A binder at this site must cover a surface on which nonpolar side chains from helices and strands lie among charged residues and exposed backbone. Burying the nonpolar groups is favorable, but each polar group that loses its water needs a new partner. The target is a DUF6036 domain-containing protein from Microbacteriaceae, and the binder is a nanobody. Each effect reported here is computed from a predicted structure, and nothing is measured.

Target sequence: MPDDQAQLFTATEILELLAELGDRLASRHETIDAYVVGGAAIAVILDSRKSTEDVDALFSNLRLAIEVGEEIAAERGLPAHWLNSSIQSYIPSWAKTEDTEAKTMVLGGLTVRLASPRWLLAMKMAAGRLKDRRDIADLIRFLDLHSAEEIVDWTIEVHGEGSVILQDSRESLIWQAEEMLRLAWPEG

Starting nanobody sequence: QVQLVESGGGLVQPGGSLRLSCVDSRSLISISDVNWYRQAPGKERELVAALFLSGVAMYADSVKGRFTISRDNAKNTVYLQMRDLKPEDTAVYYCNLDNTRRPGDSPWGQGTQVTVSS

Computed backbone of the complex, before any changes:
Amino acid sequence: MPDDQAQLFTATEILELLAELGDRLASRHETIDAYVVGGAAIAVILDSRKSTEDVDALFSNLRLAIEVGEEIAAERGLPAHWLNSSIQSYIPSWAKTEDTEAKTMVLGGLTVRLASPRWLLAMKMAAGRLKDRRDIADLIRFLDLHSAEEIVDWTIEVHGEGSVILQDSRESLIWQAEEMLRLAWPEG
Amino acid sequence: QVQLVESGGGLVQPGGSLRLSCVDSRSLISISDVNWYRQAPGKERELVAALFLSGVAMYADSVKGRFTISRDNAKNTVYLQMRDLKPEDTAVYYCNLDNTRRPGDSPWGQGTQVTVSS
């Protein structure tokens, strides 16, 4: 149904919206750090042809980020939750300080940190969702990874032993990583 | 072996223009994200422009509208076109690549000095 289609954002639209957020924060003399993850980070870094339904991030000031994001949504006719932090329950909170490979840029009052491909891989491996398999394969190819053990060791390192997010056994994670490697490298 | 060579810096008056170049002898620009950083004395190195493999460009607010990043794959060269230069733009400028074939440390060149002074 045309009226029922989800709003989708291109990489260019994502960057324009983040710049608008930064401009509004600067006008208020406020600053926010945003650690951008998920489909938005993938679209910007790997494939501008991909689209995503939202911009999901960890924020240094969640309430202010959502307030300004909702102002933008109201003025531009976007879904109210285009900017959100729904990923909070699925990634370790230390990711935003420990991902030192995240590409960082200041946009007015917003400091954008794009989650690095290695950290995005670990997050998607833990989520275990069928919709993430293509993204995992793309990340494996981008990082030039060929070892299931390396992928799993990194995933466990990111989330920590005993993580409530990462519940699968090492053996189960190895099976999943081997499947993703076959998808990433179909010829060998 | 030399990987990245920045050039095109110099002394310029406020409001002036410069075009920086970064030549990659390993021909990796077409498969990499390309970046320009700058570092002023006593300050941390900061990313001012990125051109992702996706083709998308991202700019720091301090240079948005004045700087343009581009690449020419046939010449293995990345450019930073700088216009309306300000004293605050005085820094050593570095290019680097985020290379998917060799994950890990991004190579750094020696940089090129830009000085904006009356």
């Amino acid at each position: 149904m045309p009226d029922d289609q989800a709003q989708l954002f291109t990489a260019t639209e994502i960057l324009e919206l983040l710049a608008e957020l930064g401009d509004r924060l600067a006008s208020r003399h406020e600053t926010i750090d945003a650690y951008v993850v998920g489909g938005a980070a993938i679209a910007v870094i790997l494939d501008s042809r991909k689209s995503t339904e939202d911009v999901d991030a960890l924020f240094s000031n969640l309430r202010l980020a959502i307030e300004v994001g909702e102002e933008i949504a109201a003025e531009r006719g976007l879904p109210a939750h285009w900017l959100n932090s729904s990923i909070q329950s699925y990634i370790p909170s230390w990711a935003k300080t420990e991902d030192t490979e995240a590409k960082t840029m200041v946009l007015g009052g917003l400091t954008v940190r794009l989650a690095s491909p290695r950290w995005l891989l670990a997050m998607k491996m833990a989520a275990g969702r069928l919709k993430d398999r293509r993204d995992i394969a793309d990340l494996i190819r981008f990082l030039d990874l060929h070892s299931a053990e390396e992928i799993v060791d990194w995933t466990i390192e990111v989330h920590g032993e005993g993580s409530v997010i990462l519940q699968d056994s090492r053996e189960s994670l190895i099976w999943q990583a081997e499947e993703m490697l076959r998808l990433a490298w179909p010829e060998g | 072996q030399v990987q990245l060579v920045e050039s095109g810096g110099g002394l310029v008056q406020p409001g002036g223009s410069l075009r920086l170049s970064c030549v990659d002898s390993r021909s990796l620009i077409s498969i990499s994200d390309v970046n320009w950083y700058r570092q002023a004395p006593g300050k941390e190195r900061e990313l001012v422009a990125a051109l992702f493999l996706s083709g998308v460009a991202m700019y720091a607010d301090s240079v948005k509208g004045r700087f343009t990043i581009s690449r020419d794959n046939a010449k293995n060269t990345v450019y930073l076109q700088m216009r309306d230069l300000k004293p605050e733009d005085t820094a050593v400028y570095y290019c680097n690549l985020d290379n998917t074939r060799r994950p890990g440390d991004s190579p750094w060149g020696q940089g090129t000095q830009v000085t904006v002074s009356s």

Numbering is sequential along each chain and follows no antibody scheme. Each step edits the parent, the best nanobody up to that point.

The first step, p.Val34Ser in CDR1, increases predicted affinity. Neither valine nor serine makes a lasting contact with the target, so the contacts do not explain the gain. An indirect effect on neighboring binder Asn35, which hydrogen-bonds to target Lys103, is one possibility. Ser34 is carried forward.

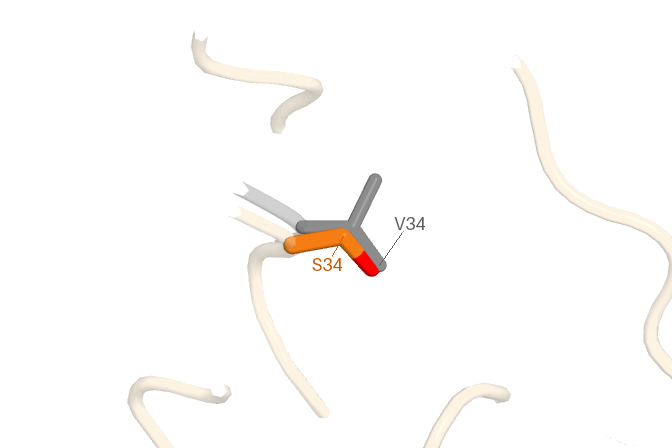
The p.Val34Ser edit is shown with the old side chain in gray and the new one in orange; target residues, blue in close-ups, are too distant to appear here. Each close-up shows one of several predicted models, with close polar atoms joined by dashes; the description keeps to bonds found in a majority of the models.

With p.Asp98Ile in CDR3, the nanobody is predicted to bind worse. Asp98 forms a salt bridge with target Lys103, whereas isoleucine only grazes the lysine and cannot balance its charge. Binder Asp33 takes up a salt bridge with the same lysine, apparently without making up the loss. The parent keeps Asp98.

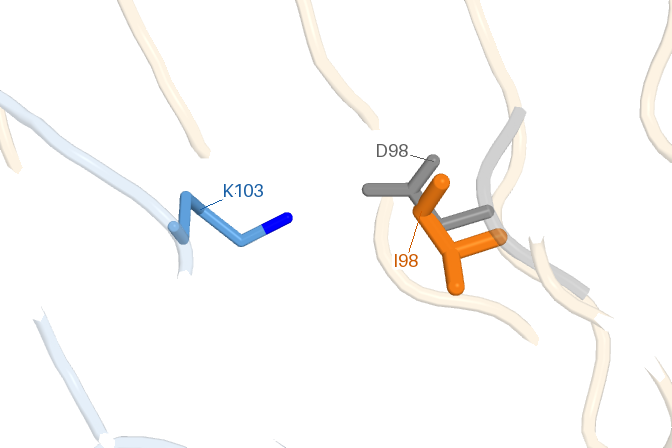
The p.Asp98Ile edit is shown beside target Lys103.

The next step combines p.Val56Ile and p.Tyr59Thr in CDR2, and predicted binding is stronger. Ile56, like valine, rests against target Ala11 and Ser48, while position 59 remains at the fringe of target Met105 and Leu107. In CDR3, binder Pro103 gains a contact with target Arg118. The extra carbon of isoleucine may improve the fit, but the gain cannot be assigned to either edit. Both enter the parent.

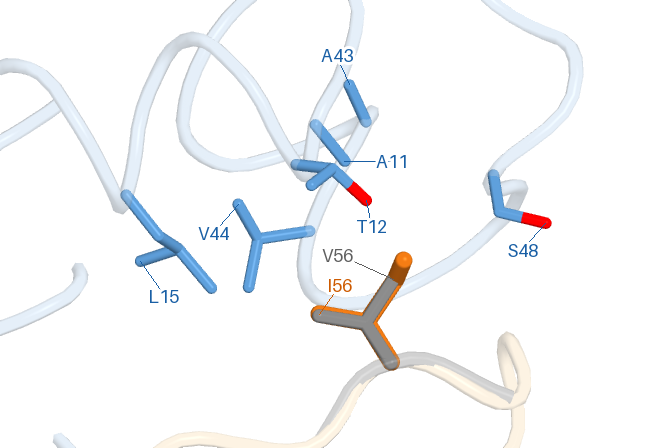
The p.Val56Ile edit is shown among target Ala11, Leu15, Val44 and Ser48.

Predicted affinity decreases with p.Pro103Asp in CDR3. The proline lies against target Glu101 and Arg118, but aspartate holds neither, and binder Thr100 also loses its contact with target Phe142. Although a carboxylate could in principle pair with the arginine, no such pair forms. The rigid ring may help hold the loop against the target, and Pro103 stays.

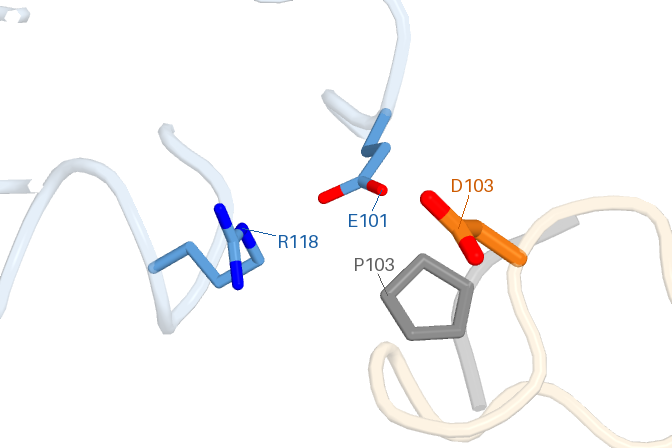
Target Glu101 and Arg118 are drawn with the p.Pro103Asp edit.

Together, p.Ser54Tyr and p.Ile56Leu in CDR2 make predicted binding much weaker. Ser54 hydrogen-bonds to the backbone of target Val44 and, through its own backbone, to target Ser48, where a helix runs into a loop. Tyrosine still touches target Leu46 and Asp47 but makes neither bond, probably because its ring cannot sit as close. Leu56 contacts target Ala11, Leu15 and Val44 while leaving Ser48, and binder Met58 loses target Leu114. Neither edit is kept.

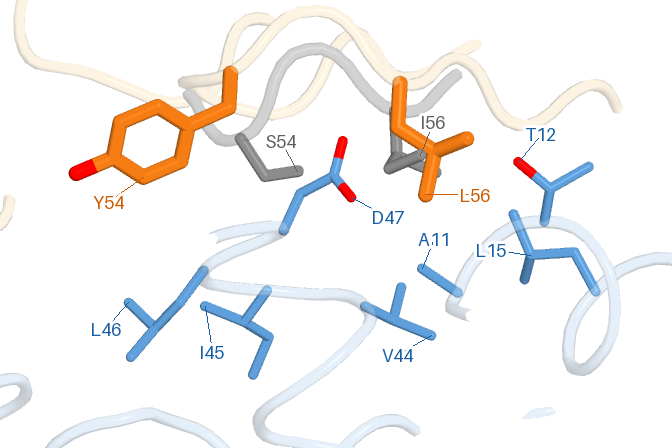
The p.Ser54Tyr and p.Ile56Leu edits are shown with target Ala11, Leu15 and Val44 through Asp47.

A variant carrying p.Ser54Asn and p.Thr59Arg is predicted to bind worse. The asparagine hydrogen-bonds to the backbone of target Ala43, Val44 and Leu46, yet both it and binder Ile56 lose touch with target Ser48. Arg59, like threonine, only brushes target Met105 and Leu107. The added hydrogen bonds may come at the price of a shifted CDR2, although a cost from arginine cannot be excluded. The parent is unchanged.

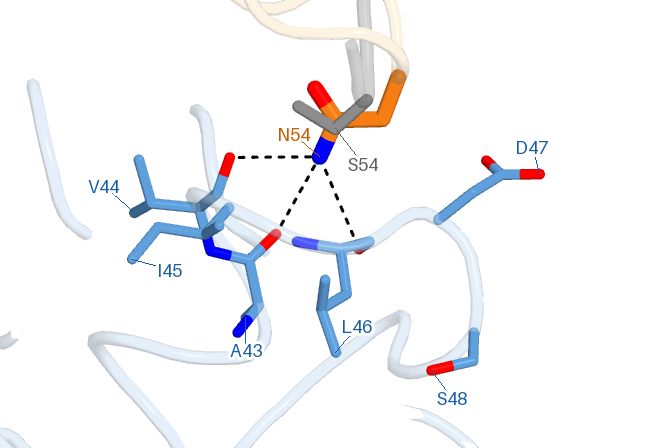
The p.Ser54Asn edit is shown against target Ala43 through Ser48.

On its own, p.Ile56Leu decreases predicted affinity. Leucine keeps the contacts with target Ala11 and Ser48 and reaches Leu15, and binder Asp33 now touches target Lys103. However, binder Met58 loses target Leu15 and Leu114, which suggests that moving the side-chain branch outward disturbs this neighbor's nonpolar packing. The decrease is smaller than when p.Ser54Tyr accompanies it, implying a separate cost for the tyrosine. Ile56 is retained.

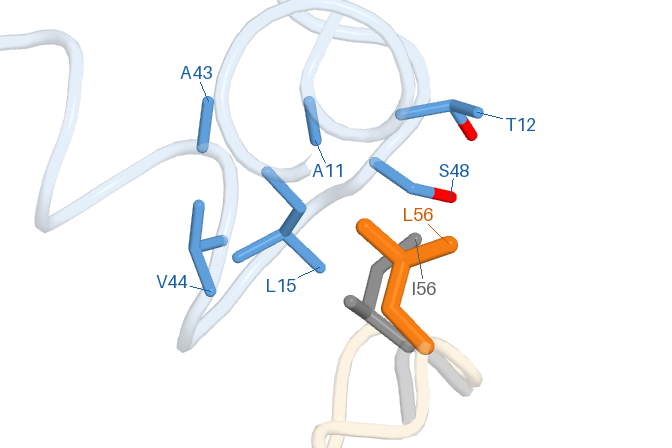
The p.Ile56Leu edit is shown with target Ala11, Leu15, Val44 and Ser48.

Pairing p.Ala50Asp in CDR2 with p.Pro103Arg in CDR3 sharply decreases predicted affinity. In the parent, Ala50 sits against target Lys103, and Pro103 against target Glu101 and Arg118. The variant cannot be placed reliably on the target, so its contacts are unknown. Each new charge has an opposite charge nearby on the target, but crowding or loss of loop shape could outweigh that attraction. Both edits are dropped.

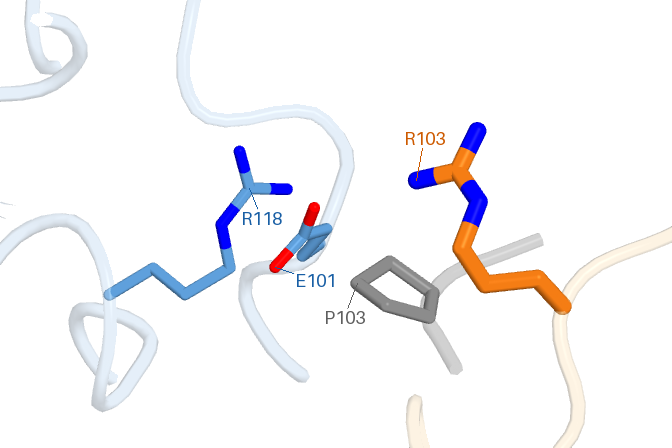
The p.Pro103Arg edit is overlaid on the parent's pose beside target Glu101 and Arg118.

After p.Thr100Pro in CDR3, the nanobody is predicted to bind better. Proline lies against target Phe142, as threonine does, and adjacent binder Arg101 gains a hydrogen bond to the backbone of target Arg141. A proline ring suits an aromatic partner and restricts the backbone, which may orient the arginine toward the end of this target helix. Pro100 becomes part of the parent.

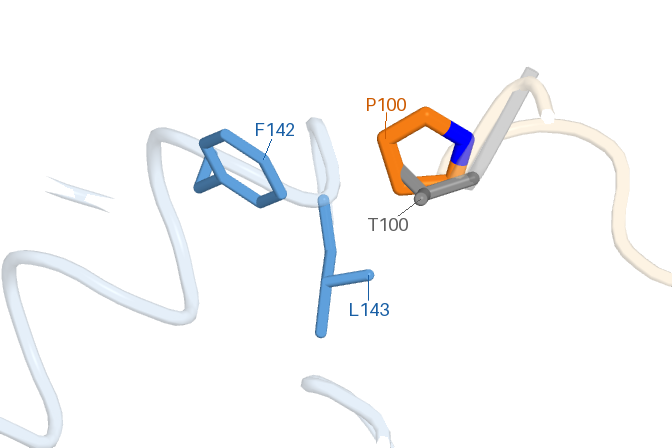
Target Phe142 and Leu143 are drawn with the p.Thr100Pro edit.

Predicted binding is weaker with p.Leu53Tyr in CDR2 and p.Pro103Ala in CDR3. Tyr53 keeps leucine's contact with target Phe142 and adds Leu46, and binder Asp33 gains a salt bridge with target Lys103. Ala103, however, gives up target Glu101 and Arg118, while binder Arg101 loses its bond to the backbone of target Phe142 and its contact with Leu143. A loosened CDR3 is a plausible cause, though the two edits are not separated. Neither is carried forward.

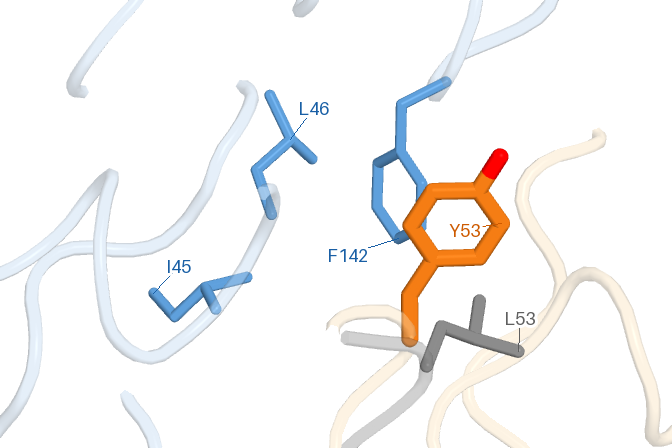
The p.Leu53Tyr edit is shown with target Ile45, Leu46 and Phe142.

The edit p.Ser54Trp greatly decreases predicted affinity. In this parent, Ser54 bonds to target Val44 and Ser48 and also makes a backbone-to-backbone hydrogen bond with target Ile45. Tryptophan loses these bonds and only leans on target Leu46 and Asp47. The losses spread to other loops: binder Asn35 no longer packs against target Lys103, and binder Arg101 loses its bond to target Arg141. Binder Ile56 also leaves target Ser48. Bulk here seems to displace the nanobody as a whole, and Ser54 stays.

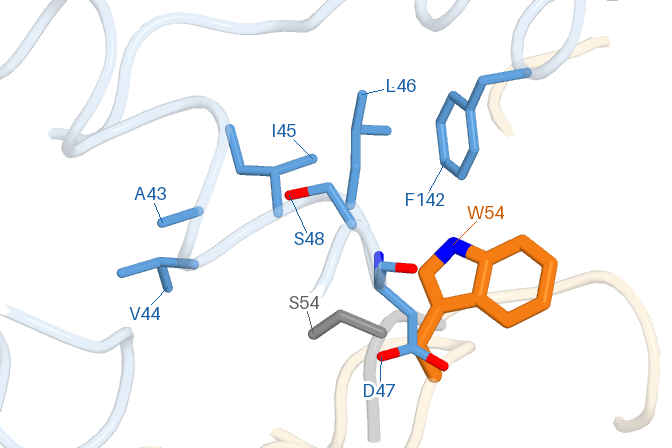
The p.Ser54Trp edit is shown with target Ala43 through Ser48 and Phe142.

With p.Asn35Pro in CDR1, predicted binding is far weaker. Asn35 both touches and hydrogen-bonds to target Lys103, and the variant has no dependable bound arrangement to compare. Proline lacks the side-chain amide needed for that bond, and its missing backbone NH may also disturb the nanobody's fold. The parent keeps Asn35.

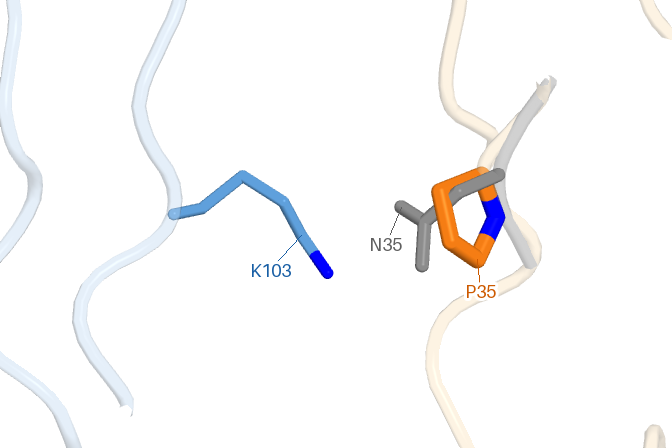
The p.Asn35Pro edit is overlaid on the parent's pose next to target Lys103.

A step joining p.Ile56Phe with p.Pro103Asp gives a nanobody predicted to bind much worse. Ile56 fits against target Ala11, Val44 and Ser48, and Pro103 against target Glu101 and Arg118, but the variant's position is too uncertain to assign contacts. The aspartate is already unfavorable alone in an earlier parent, and a phenyl ring may add crowding at position 56. Neither edit is adopted.

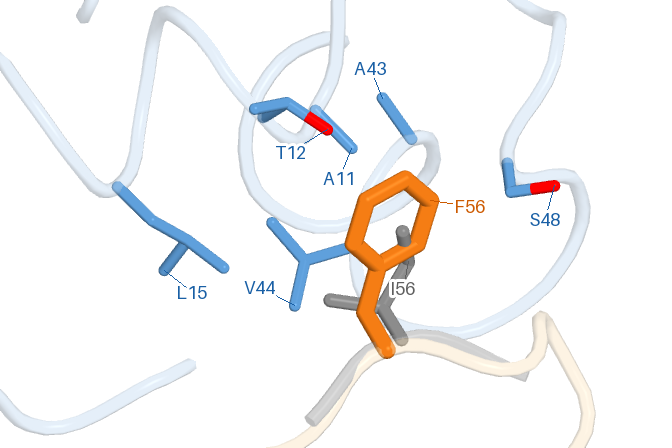
The p.Ile56Phe edit is shown among target Ala11, Leu15, Val44 and Ser48.

Combining p.Ile31Thr in CDR1 with p.Ile56Val leaves predicted affinity about the same. Position 31 has no persistent target contact in either form, and valine touches the same target residues as isoleucine: Ala11, Val44 and Ser48. Unless the edits offset each other, either β-branched side chain serves at position 56, a further reason not to credit the earlier gain to isoleucine alone. The parent stands.

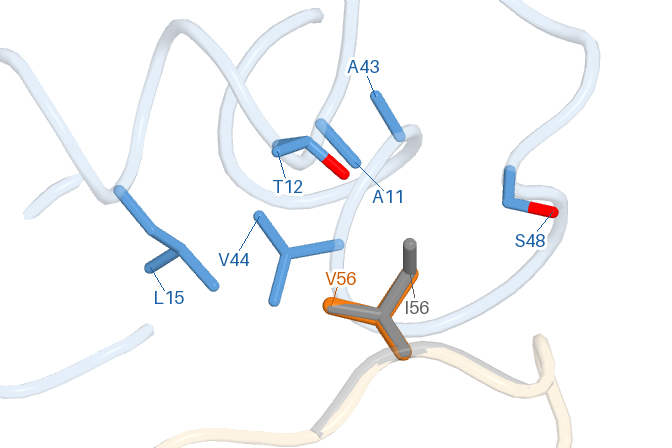
Target Ala11, Leu15, Val44 and Ser48 are drawn around the p.Ile56Val edit.

Predicted affinity decreases steeply with p.Ala50Gln and p.Ser54Leu in CDR2. No trustworthy placement emerges, so only the parent's contacts offer clues. Glutamine adds bulk where alanine meets target Lys103, and leucine puts a larger side chain with no hydroxyl where serine bonds to the backbone of target Val44. Either edit or both could be responsible, and both are discarded.

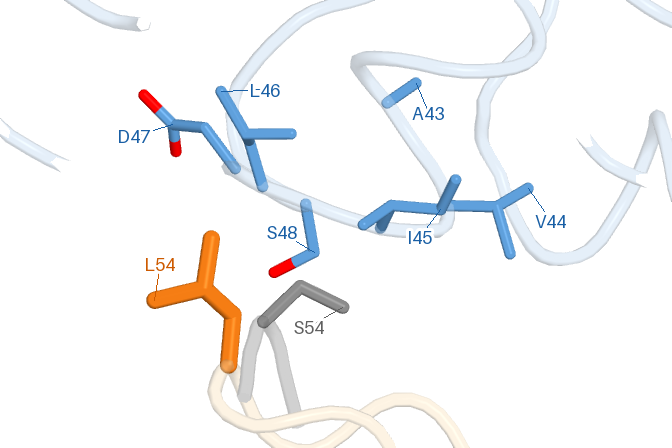
The p.Ser54Leu edit is overlaid on the parent's pose with target Ala43 through Ser48.

The nanobody bearing p.Arg101Pro in CDR3 is predicted to bind far worse. Arg101 hydrogen-bonds to the backbone of target Arg141 and Phe142 and lies along target Leu143 and Asp144. Proline keeps none of these contacts; binder Pro100 also loses target Phe142, and binder Pro103 loses target Arg118. A long, positive hydrogen-bond donor suits the free carbonyls at a helix end, so the arginine probably anchors the loop. It remains in the parent.

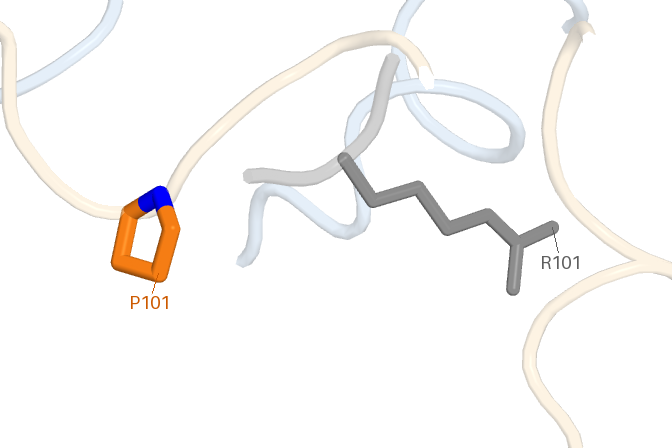
The p.Arg101Pro edit is shown with the parent overlaid on the variant's pose and no target residue near enough to draw.

When p.Arg101Val accompanies p.Pro103Ile, predicted binding is much weaker. The complex is too uncertain for new contacts to be read. Valine's short, nonpolar side chain is unlikely to replace arginine's bonds to the target backbone, and isoleucine removes the ring that meets target Glu101 and Arg118. Their separate costs are unknown, and neither edit is kept.

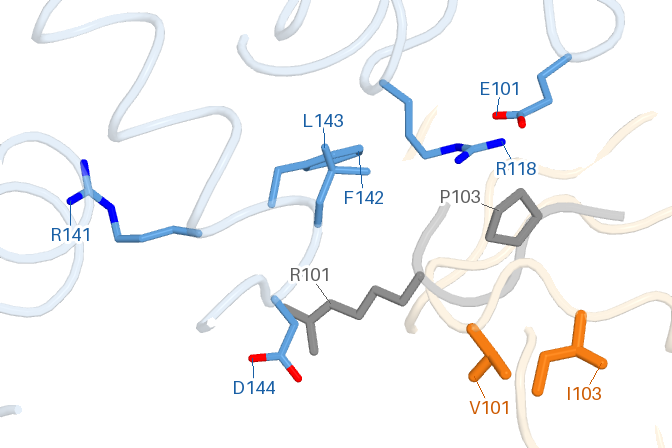
The p.Arg101Val and p.Pro103Ile edits are overlaid on the parent's pose with target Glu101, Arg118 and Arg141 through Asp144.

The best design overall carries p.Val34Ser, p.Val56Ile, p.Tyr59Thr and p.Thr100Pro. It is predicted to bind far better than the starting nanobody, and its interface is modelled with confidence.

Final nanobody sequence: QVQLVESGGGLVQPGGSLRLSCVDSRSLISISDSNWYRQAPGKERELVAALFLSGIAMTADSVKGRFTISRDNAKNTVYLQMRDLKPEDTAVYYCNLDNPRRPGDSPWGQGTQVTVSS

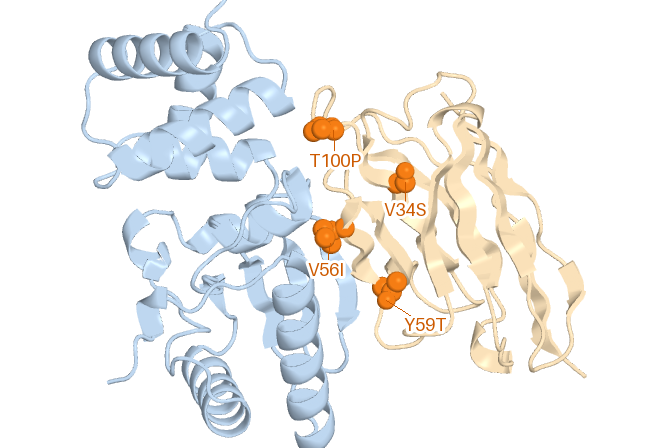
The whole final complex is shown with the target in pale blue, the binder in pale orange and the side chains that differ from the start as orange spheres.

The predictions favor a binder that surrounds target Lys103 with a hydrogen-bonding Asn35, an acidic Asp98 and a small Ala50, although position 50 is only ever edited alongside another. Nearby, the unedited binder residues Leu47, Phe52 and Met58 together cover nonpolar target Leu15, Val44, Ile45, Met105 and Leu114. The target stretch from Val44 to Ser48 is best met by a small, hydrogen-bonding serine at binder position 54 and a β-branched isoleucine or valine at 56. In CDR3, the favored residues are proline at 100 against target Phe142, arginine at 101 bonding to the target helix end, and proline at 103 against target Glu101 and Arg118. Serine is also preferred to valine at binder position 34, despite making no steady contact. The predictions disfavor larger side chains at 54, leucine and possibly phenylalanine at 56, proline at 35 or 101, a nonpolar replacement for Asp98, and loss of Pro103. Added contacts bring no predicted benefit in variants that give up established ones elsewhere.